# Interface edits in an antibody Fv against an acylphosphatase-like protein

Target, an acylphosphatase-like domain-containing protein from Entelegynae: MRGREIIVWRTPRRSWETMESRALPVLVQVDFEVFGDLQGVSFVQHAKTLADRIGVRGWIKLTFYGTAIGQIQGEKEKVDEMALWLRHTGCPRSRIHYVDFQNWRVTDGFEYRKFSARV

Starting Fv: VH: QVQLQESGPGLVKPSETLSVTCTVSGGSVTDKVVWWGWIRQPPGKGLEWIGSIAYKGITKYNPSLKSRVTISVDTSKNQFSLKLSSVTAADTAVYYCARESRADTDPEGKDKLLAITHWGQGTLVTVSS VL: DIQMTQSPSTLSASVGDSVTITCRASQSVFSSLAWYQQKPGKAPKLLIYKASSLQSGVPSRFSGSGSGTEFTLTISSLQPDDFATYYCQQYFFRPWTFGQGTKLEIK

This is the structural model for those sequences.
């Protein structure tokens, strides 16, 4: 895993200026809460499997309310893909009632090293 | 069918707490697939989302107001309420309660995000000495 | 926060005209965009959700289109009842944000 590739394009030398014409990767982060029937279907593990595969970082956990909360961060396209999964697809045998996304923002770098399932 | 009606004092002094209550009829404040929201509109200006509350008391607030806002539910009266603390003249606005739900033409809930399908009539709250 | 920008701010038209109002988001909101109509002294009323889906009871002369960052509301064959202020709103990311409004006035 090359978790420091962001550092390469963030060097203080003129790399930002010369990369302007070929659009720098936009890093974004968003918080989420998924409402639905998520118990007993390994929702958190499926989310982790997807995040690891597409390179999204952050965390997820189930709440007492039976919702799944967390944060996703990464390149905009990959975060959009994960958000689409949370919104429409979910894991097998889950039933998503609705999803809440909040605190969307552009970030300068990664806050998390990987995507973690929390307790 | 679902109806929302705001009530509360129309005048609040600076530094005090603004309070508005929304009475819901034709639906339940404990509906698991609905959020109950508050939106405000200063006179002659645009709309600002304040916050929303879902079943079991889960709340989401606009970060710009978060430190001053509390939204709560009274299930026995089928009401939800807004409190906004430490008000100034900038908080003078029409306050709307809102139902965030599936659209009538999307009964299966294929749009997993909830639009504002019903608005209360609005109540003007003026902050003045 | 996702900024929503409407244009024009004011639009003059006559009964029978067709008009188009645009709304731009500062980043993709996919298709989670709603349009509301508001008359003076009244609450907003939902017209369009999911960018292009008509809410129940809304006349078919209203239509919406777009996705991502650019959206339009079109009102064909304007009626007297259509002169109002129109707001777009994204409901994909909280905080939910509204455009500044477009006032549609009778010429």
């Amino acid at each position: 895993m090359r978790g420091r590739e962001i550092i390469v394009w963030r060097t203080p030398r003129r790399s930002w200026e010369t990369m302007e014409s070929r659009a720098l990767p936009v890093l974004v982060q968003v918080d989420f809460e998924v409402f639905g029937d998520l118990q007993g279907v390994s929702f958190v593990q499926h989310a982790k499997t997807l995040a690891d595969r597409i390179g999204v970082r952050g965390w997820i956990k189930l709440t007492f309310y039976g919702t799944a909360i967390g944060q996703i961060q990464g390149e905009k396209e990959k975060v959009d893909e994960m958000a689409l999964w949370l919104r429409h697809t979910g894991c097998p045998r889950s039933r998503i009632h609705y999803v809440d996304f909040q605190n969307w923002r552009v970030t300068d770098g990664f806050e998390y090293r990987k995507f973690s399932a929390r307790v | 069918q679902v109806q929302l009606q705001e009530s509360g004092p129309g005048l609040v002094k600076p530094s005090e707490t603004l309070s508005v209550t929304c009475t819901v009829s034709g639906g339940s404040v404990t509906d698991k697939v609905v959020w109950w929201g508050w939106i405000r509109q200063p006179p002659g200006k645009g709309l600002e989302w304040i916050g929303s509350i879902a079943y079991k008391g889960i709340t989401k607030y606009n970060p710009s107001l978060k430190s001053r806002v509390t939204i709560s539910v009274d299930t026995s009266k089928n009401q939800f309420s807004l409190k906004l603390s430490s008000v100034t003249a900038a908080d003078t606005a029409v306050y709307y309660c809102a139902r965030e739900s599936r659209a009538d033409t999307d009964p299966e809930g294929k749009d997993k995000l909830l639009a504002i399908t019903h608005w209360g009539q609005g109540t003007l709250v003026t902050v003045s000495s | 926060d996702i900024q929503m920008t409407q244009s024009p701010s004011t639009l003059s038209a006559s009964v029978g005209d067709s008009v188009t109002i645009t709304c731009r988001a500062s980043q993709s909101v996919f298709s989670s965009l709603a349009w509301y109509q508001q008359k003076p002294g009244k609450a907003p009323k939902l017209l369009i959700y999911k960018a292009s889906s008509l809410q129940s009871g809304v006349p078919s002369r209203f239509s919406g289109s777009g996705s991502g960052t650019e959206f339009t509301l079109t009102i064909s064959s304007l009626q007297p009842d259509d002169f109002a202020t129109y707001y777009c709103q994204q409901y994909f990311f909280r905080p939910w944000t509204f455009g500044q409004g477009t006032k549609l006035e009778i010429k």

Binder residues carry H: or L: for the heavy or light chain, and unprefixed residues belong to the target. Numbering is sequential along each chain, not by an antibody scheme. All structures and outcomes here come from computation, and none has been measured in an assay.

The site spans several strands and an adjoining helix. The heavy chain covers Phe35, Tyr65, His97 and Tyr98, while the light chain covers Val30, Asp80, Phe101 and Trp104. Both chains reach Arg87. H:Lys60 forms salt bridges with Glu33 and Asp100, and L:Arg94 also pairs with Asp100. Each mutant is built on and compared with the current lead, initially the starting Fv.

(1) With H:Lys32Trp and L:Gln27Leu, predicted affinity falls sharply. In the lead, H:Lys32 only grazes Tyr98, and L:Gln27 rests against Trp104. Both edits replace polar side chains with hydrophobic ones, but the mutant cannot be placed reliably on the target, so its contacts offer no explanation.

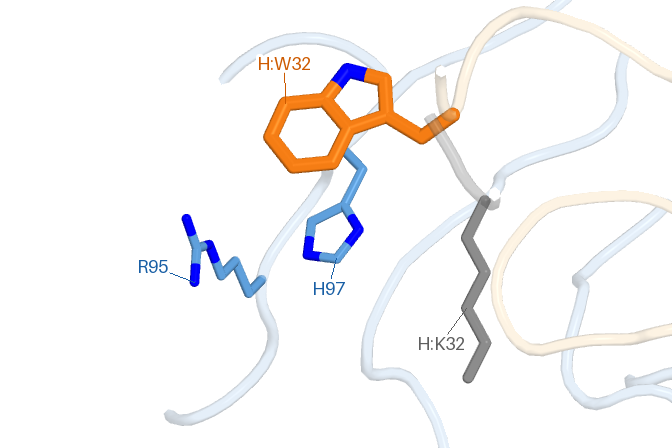
H:Lys32Trp near Arg95 and His97, with the old side chain in gray, the new one in orange and target residues in blue. In every panel, a dashed line is a polar contact in that particular model; only those that persist from model to model count as bonds in the text.

(2) In the presence of H:Ile58Tyr, modelled binding appears greatly diminished. The isoleucine, in CDR-H2, lies against Phe35 and Tyr65, and the mutant has no dependable pose. A long, rigid ring may fit this spot less well than a compact branched side chain, despite the aromatic neighbours.

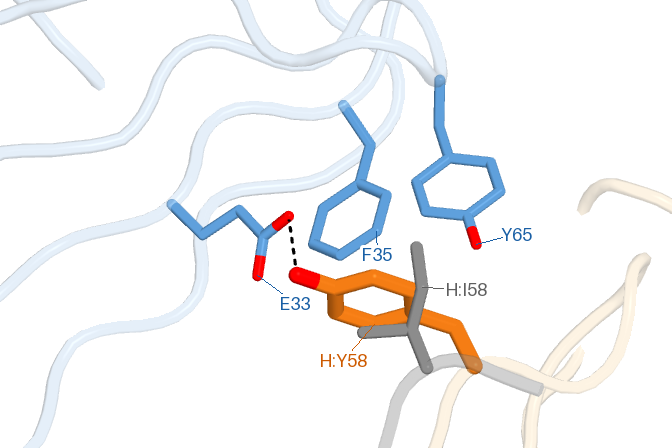
H:Ile58Tyr with target residues Glu33, Phe35 and Tyr65.

(3) Given H:Leu114Tyr and L:Phe93Met, the mutant is expected to fall far short of the current lead. H:Leu114 in CDR-H3 contacts Tyr98, while L:Phe93 in CDR-L3 sits on a hydrophobic patch formed by Val30, Phe101 and Trp104. Flexible methionine may cover that patch less well than a ring, but the new pose is uncertain and neither edit is isolated.

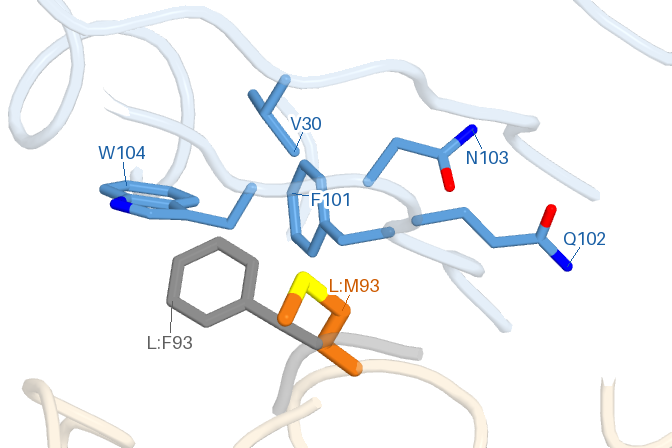
L:Phe93Met with target residues Val30, Phe101 and Trp104.

(4) The mutant carrying H:Leu114Trp and L:Gln27Tyr is predicted to perform far worse than the current lead. Larger aromatics replace the side chains that meet Tyr98 and Trp104, respectively. Crowding at either position is plausible, though no trustworthy pose is available to show it.

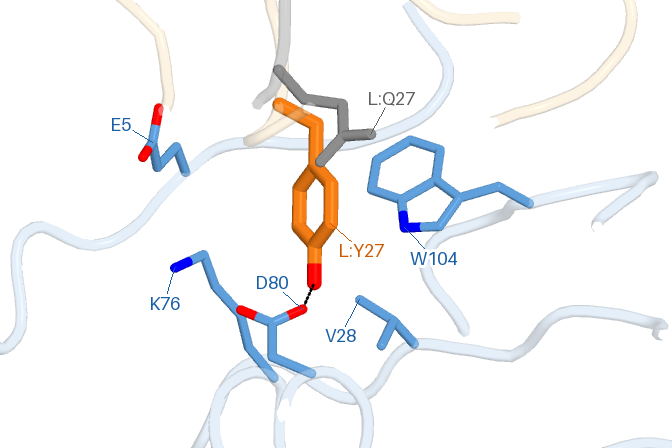
L:Gln27Tyr with target residues Lys76, Asp80 and Trp104.

(5) After H:Val33Phe and H:Ile58Trp, computed binding is worse than that of the current lead. H:Val33 in CDR-H1 originally touches His97, and H:Ile58 touches Phe35 and Tyr65. Both positions gain bulk that may be hard to accommodate, and the mutant's placement is unresolved.

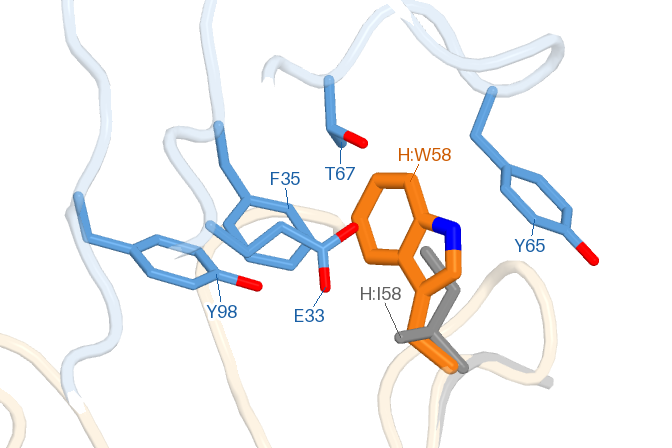
H:Ile58Trp, laid onto the lead's pose, near Glu33, Phe35 and Tyr65.

(6) With H:Ile58Thr and L:Phe93Met, predicted affinity falls. Threonine keeps isoleucine's branching but offers Phe35 and Tyr65 less hydrophobic surface, and methionine removes the ring beside Phe101 and Trp104. Either could loosen the packing, but the new contacts cannot be established.

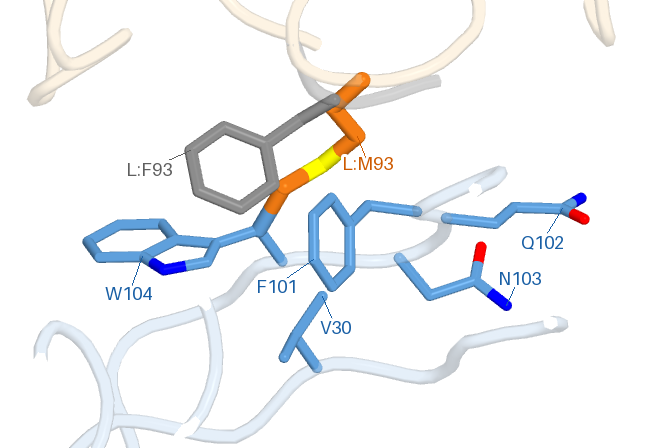
L:Phe93Met beside Val30 and the target stretch from Phe101 to Trp104.

(7) In the presence of H:Ile58Leu and L:Arg94Glu, modelled binding appears much diminished. In the lead, L:Arg94 forms a salt bridge with Asp100, lies along Gln102 and shares a backbone hydrogen bond with Phe101. Glutamate would probably repel Asp100, although the altered branching beside Phe35 and Tyr65 at H:58 may also matter. No reliable pose emerges.

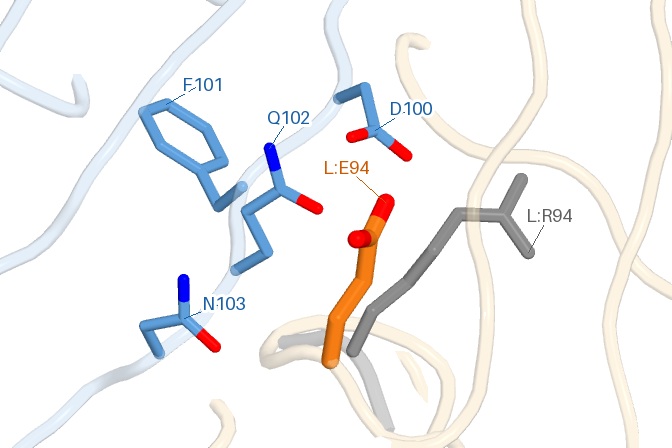
L:Arg94Glu, laid onto the lead's pose, near Asp100, Phe101 and Gln102.

(8) Given L:Phe93Tyr, the mutant is expected to surpass the current lead in binding. Tyrosine keeps the ring and meets the same Val30, Phe101 and Trp104. Its hydroxyl may suit the polar rim of the patch, but the unchanged contacts do not explain the gain. This mutant becomes the lead.

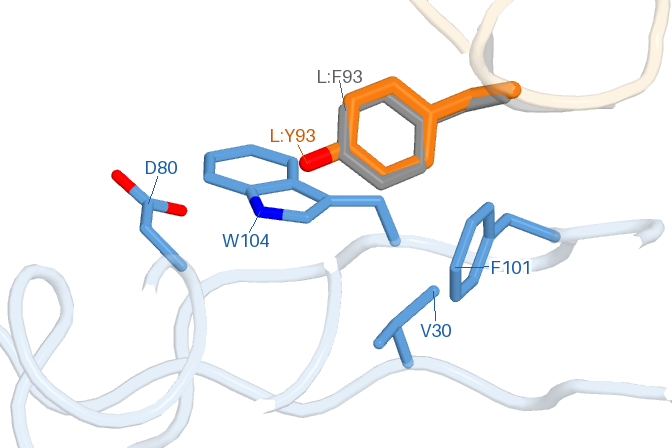
L:Phe93Tyr with target residues Val30, Asp80, Phe101 and Trp104.

(9) The mutant with H:Trp35Phe and H:Asp111Tyr is predicted to perform better than the current lead. At H:35, the smaller ring still contacts the target's Phe35 and Tyr98 but gives up a hydrogen bond to Tyr98. In CDR-H3, H:Asp111 hardly reaches Arg87, whereas tyrosine packs against it, possibly because an aromatic face suits the flat, charged guanidinium group. Their separate contributions are unknown, and both edits are carried forward.

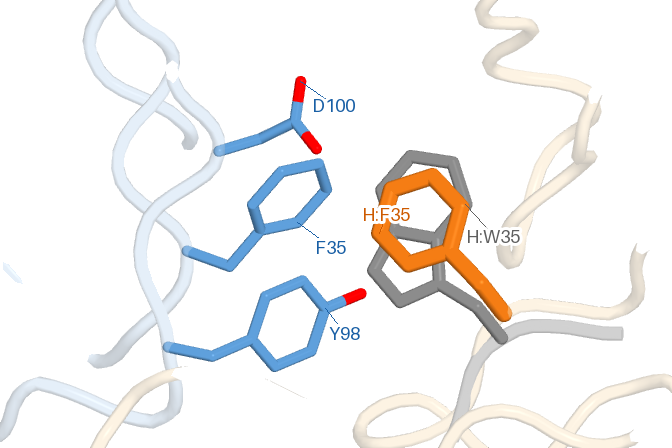
H:Trp35Phe with target residues Phe35, Tyr98 and Asp100.

(10) After H:Leu114Asn and L:Tyr93Pro, computed binding is far worse than that of the current lead. Asparagine puts a polar amide where leucine meets Tyr98. Proline removes the ring from the Val30, Phe101 and Trp104 patch and constrains the CDR-L3 backbone. Lost hydrophobic packing is a likely cause, though the mutant has no well-defined pose.

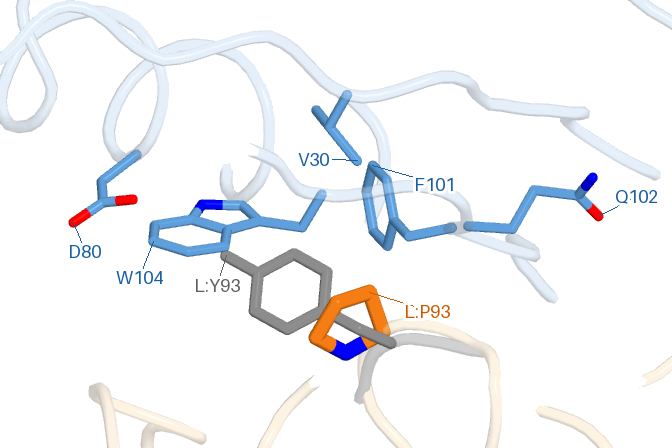
L:Tyr93Pro, laid onto the lead's pose, near Val30, Phe101 and Trp104.

(11) With H:Ile58Tyr, now made on the updated lead, predicted affinity again falls steeply. Tyrosine still contacts Phe35 and Tyr65, and L:Phe92 gains contact with Ala83. However, H:Tyr55 leaves Phe35, and L:Arg94 loses a backbone hydrogen bond that the lead makes with Asn103. Accommodating the ring seems to disturb the fit of both chains.

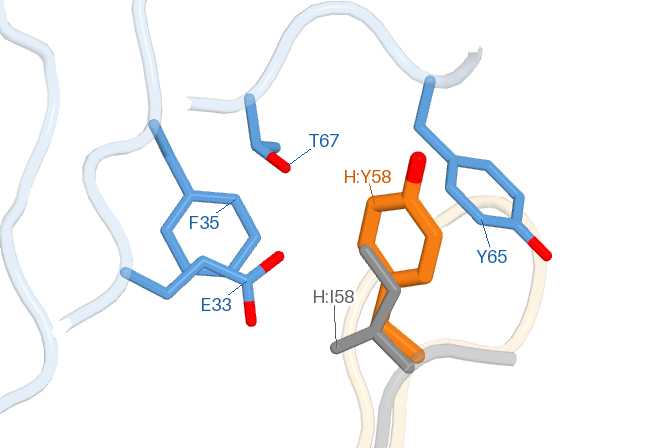
H:Ile58Tyr with target residues Glu33, Phe35, Tyr65 and Thr67.

(12) In the presence of H:Lys56Arg and H:Leu114Tyr, modelled binding appears diminished. The edited positions keep their respective partners, Tyr65 and Tyr98. Elsewhere, H:Lys112 gains contact with His97 but loses its backbone hydrogen bond to Val99, H:Tyr111 parts from Arg87, and L:Arg94 loses its backbone bond to Asn103. Extra bulk at H:114 may displace CDR-H3, although the arginine could contribute.

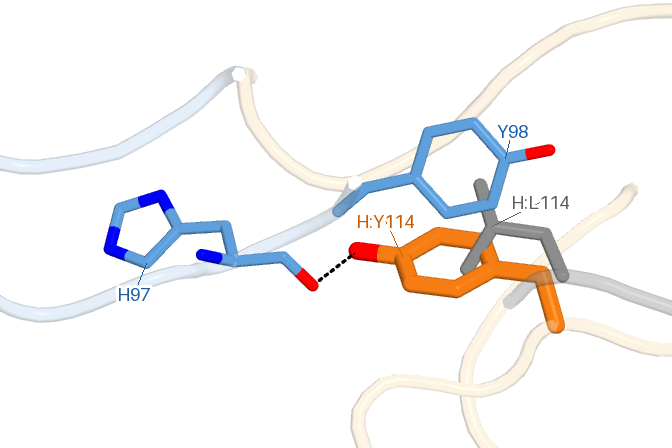
H:Leu114Tyr with target residues His97 and Tyr98.

(13) Given H:Leu113Pro, the mutant is expected to fall short of the current lead. Leucine lies against Arg87, whereas proline makes no lasting target contact. Neighbouring H:Lys112 loses both its packing with Arg87 and its backbone bond to Val99, suggesting that proline reshapes the loop. A new hydrogen bond from H:Lys56 to the Tyr65 backbone and contact between L:Phe92 and Ala83 apparently do not compensate.

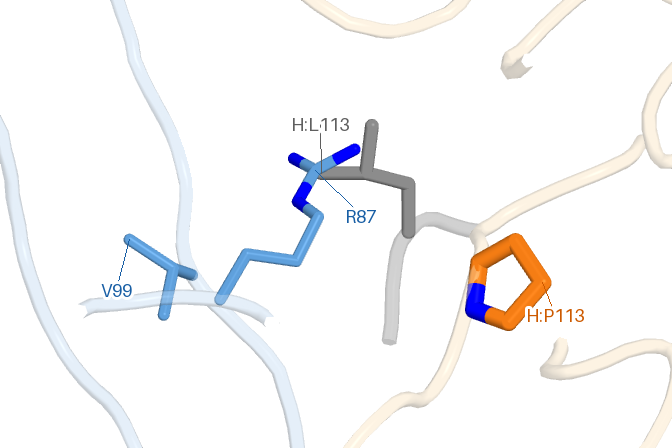
H:Leu113Pro with target residues Arg87 and Val99.

(14) The L:Ser32Lys mutant is predicted to perform much worse than the current lead. The serine, in CDR-L1, hydrogen-bonds to Arg87. Lysine would bring a long, positive side chain up to that arginine, so repulsion is a reasonable inference, although the mutant cannot be positioned with confidence.

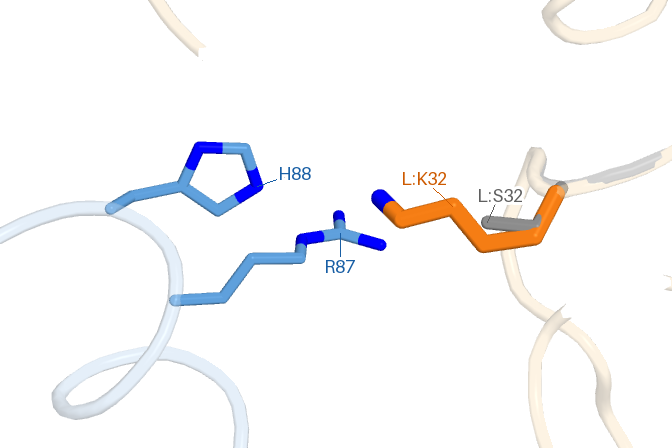
L:Ser32Lys, laid onto the lead's pose, near Arg87 and His88.

(15) After H:Ala54Pro and L:Ser32Glu, computed binding is better than that of the current lead. Glutamate turns the hydrogen bond with Arg87 into a salt bridge, and proline settles against Phe35, which alanine only brushes. The heavy chain also readjusts: H:Val33 trades His97 for Tyr98, H:Phe35 reaches Asp100, and the H:Ile58 backbone bonds to Glu33, while H:Tyr55 and H:Ile58 leave the target's Phe35. Charge pairing would fit the opposite result with lysine at L:32, but the proline may share the credit. Both edits are kept.

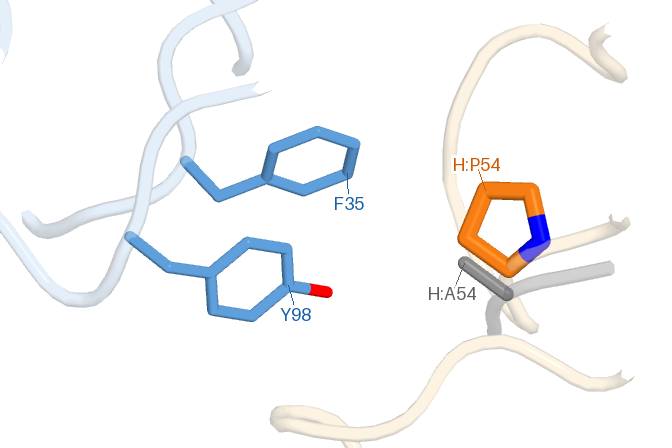
H:Ala54Pro with target residues Phe35 and Tyr98.

(16) With H:Lys56Glu and H:Lys112Asn, predicted affinity stays about where it was. H:56 contacts Tyr65 with either charge. H:Lys112 packs against Arg87 and His88 and bonds to the backbones of Ile96 and Val99, while asparagine instead bonds to the Arg87 backbone and touches His97. H:Arg102 adds a hydrogen bond to the His97 backbone. These exchanges may roughly cancel, and the lead is unchanged.

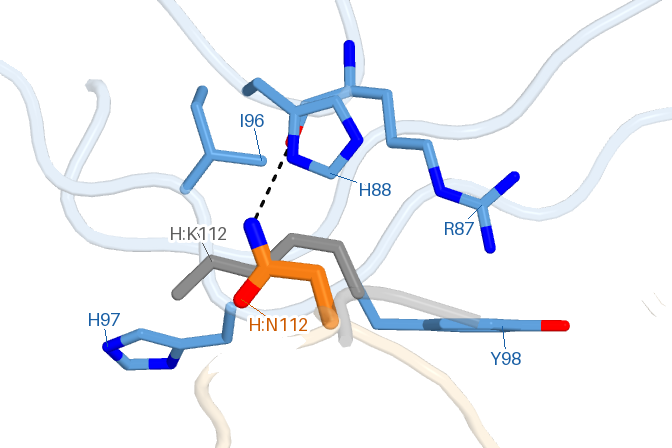
H:Lys112Asn with target residues Arg87, His88, Ile96 and His97.

The best design overall is mutant 15, which carries H:Trp35Phe, H:Ala54Pro, H:Asp111Tyr, L:Ser32Glu and L:Phe93Tyr. Its interface is modelled with confidence, and its predicted binding is far better than that of the starting Fv.

Final Fv: VH: QVQLQESGPGLVKPSETLSVTCTVSGGSVTDKVVFWGWIRQPPGKGLEWIGSIPYKGITKYNPSLKSRVTISVDTSKNQFSLKLSSVTAADTAVYYCARESRADTDPEGKYKLLAITHWGQGTLVTVSS VL: DIQMTQSPSTLSASVGDSVTITCRASQSVFSELAWYQQKPGKAPKLLIYKASSLQSGVPSRFSGSGSGTEFTLTISSLQPDDFATYYCQQYFYRPWTFGQGTKLEIK

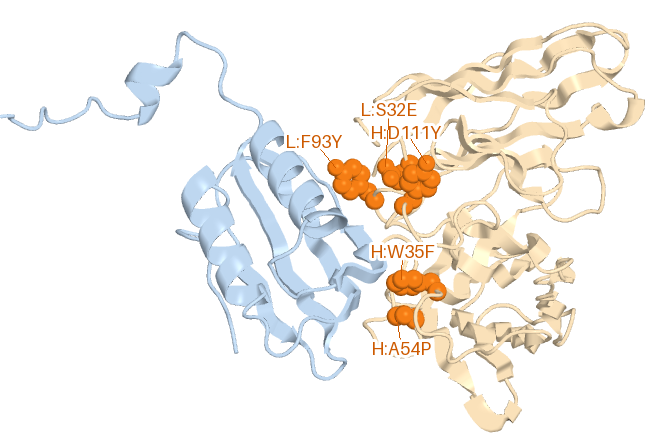
The whole final complex, with the target in pale blue, the binder in pale orange and side chains that differ from the start as orange spheres.

On the light chain, the predictions favor an aromatic at L:93, preferably tyrosine, over Val30, Phe101 and Trp104. They also favor complementary charges, with L:Glu32 facing Arg87 and L:Arg94 facing Asp100, as H:Lys60 faces Glu33. Arg87 also takes hydrophobic packing from H:Leu113 and L:Phe92. H:Tyr111 arrives in a favorable pair, but is not among the final contacts.

Around the target's Phe35 and Tyr98, the favored designs use moderately sized hydrophobic residues: H:Val33, H:Phe35, H:Pro54 and H:Leu114, with H:Ile58 ending up against Glu33 and Ile69. H:56 and H:112 appear more tolerant, at least when changed together to glutamate and asparagine.

The predictions argue most directly against tyrosine at H:58, proline at H:113 and lysine at L:32, each tested alone. Paired edits also caution against replacing H:Leu114 or L:Gln27, making other substitutions at H:58, removing the ring at L:93 or reversing the charge at L:94.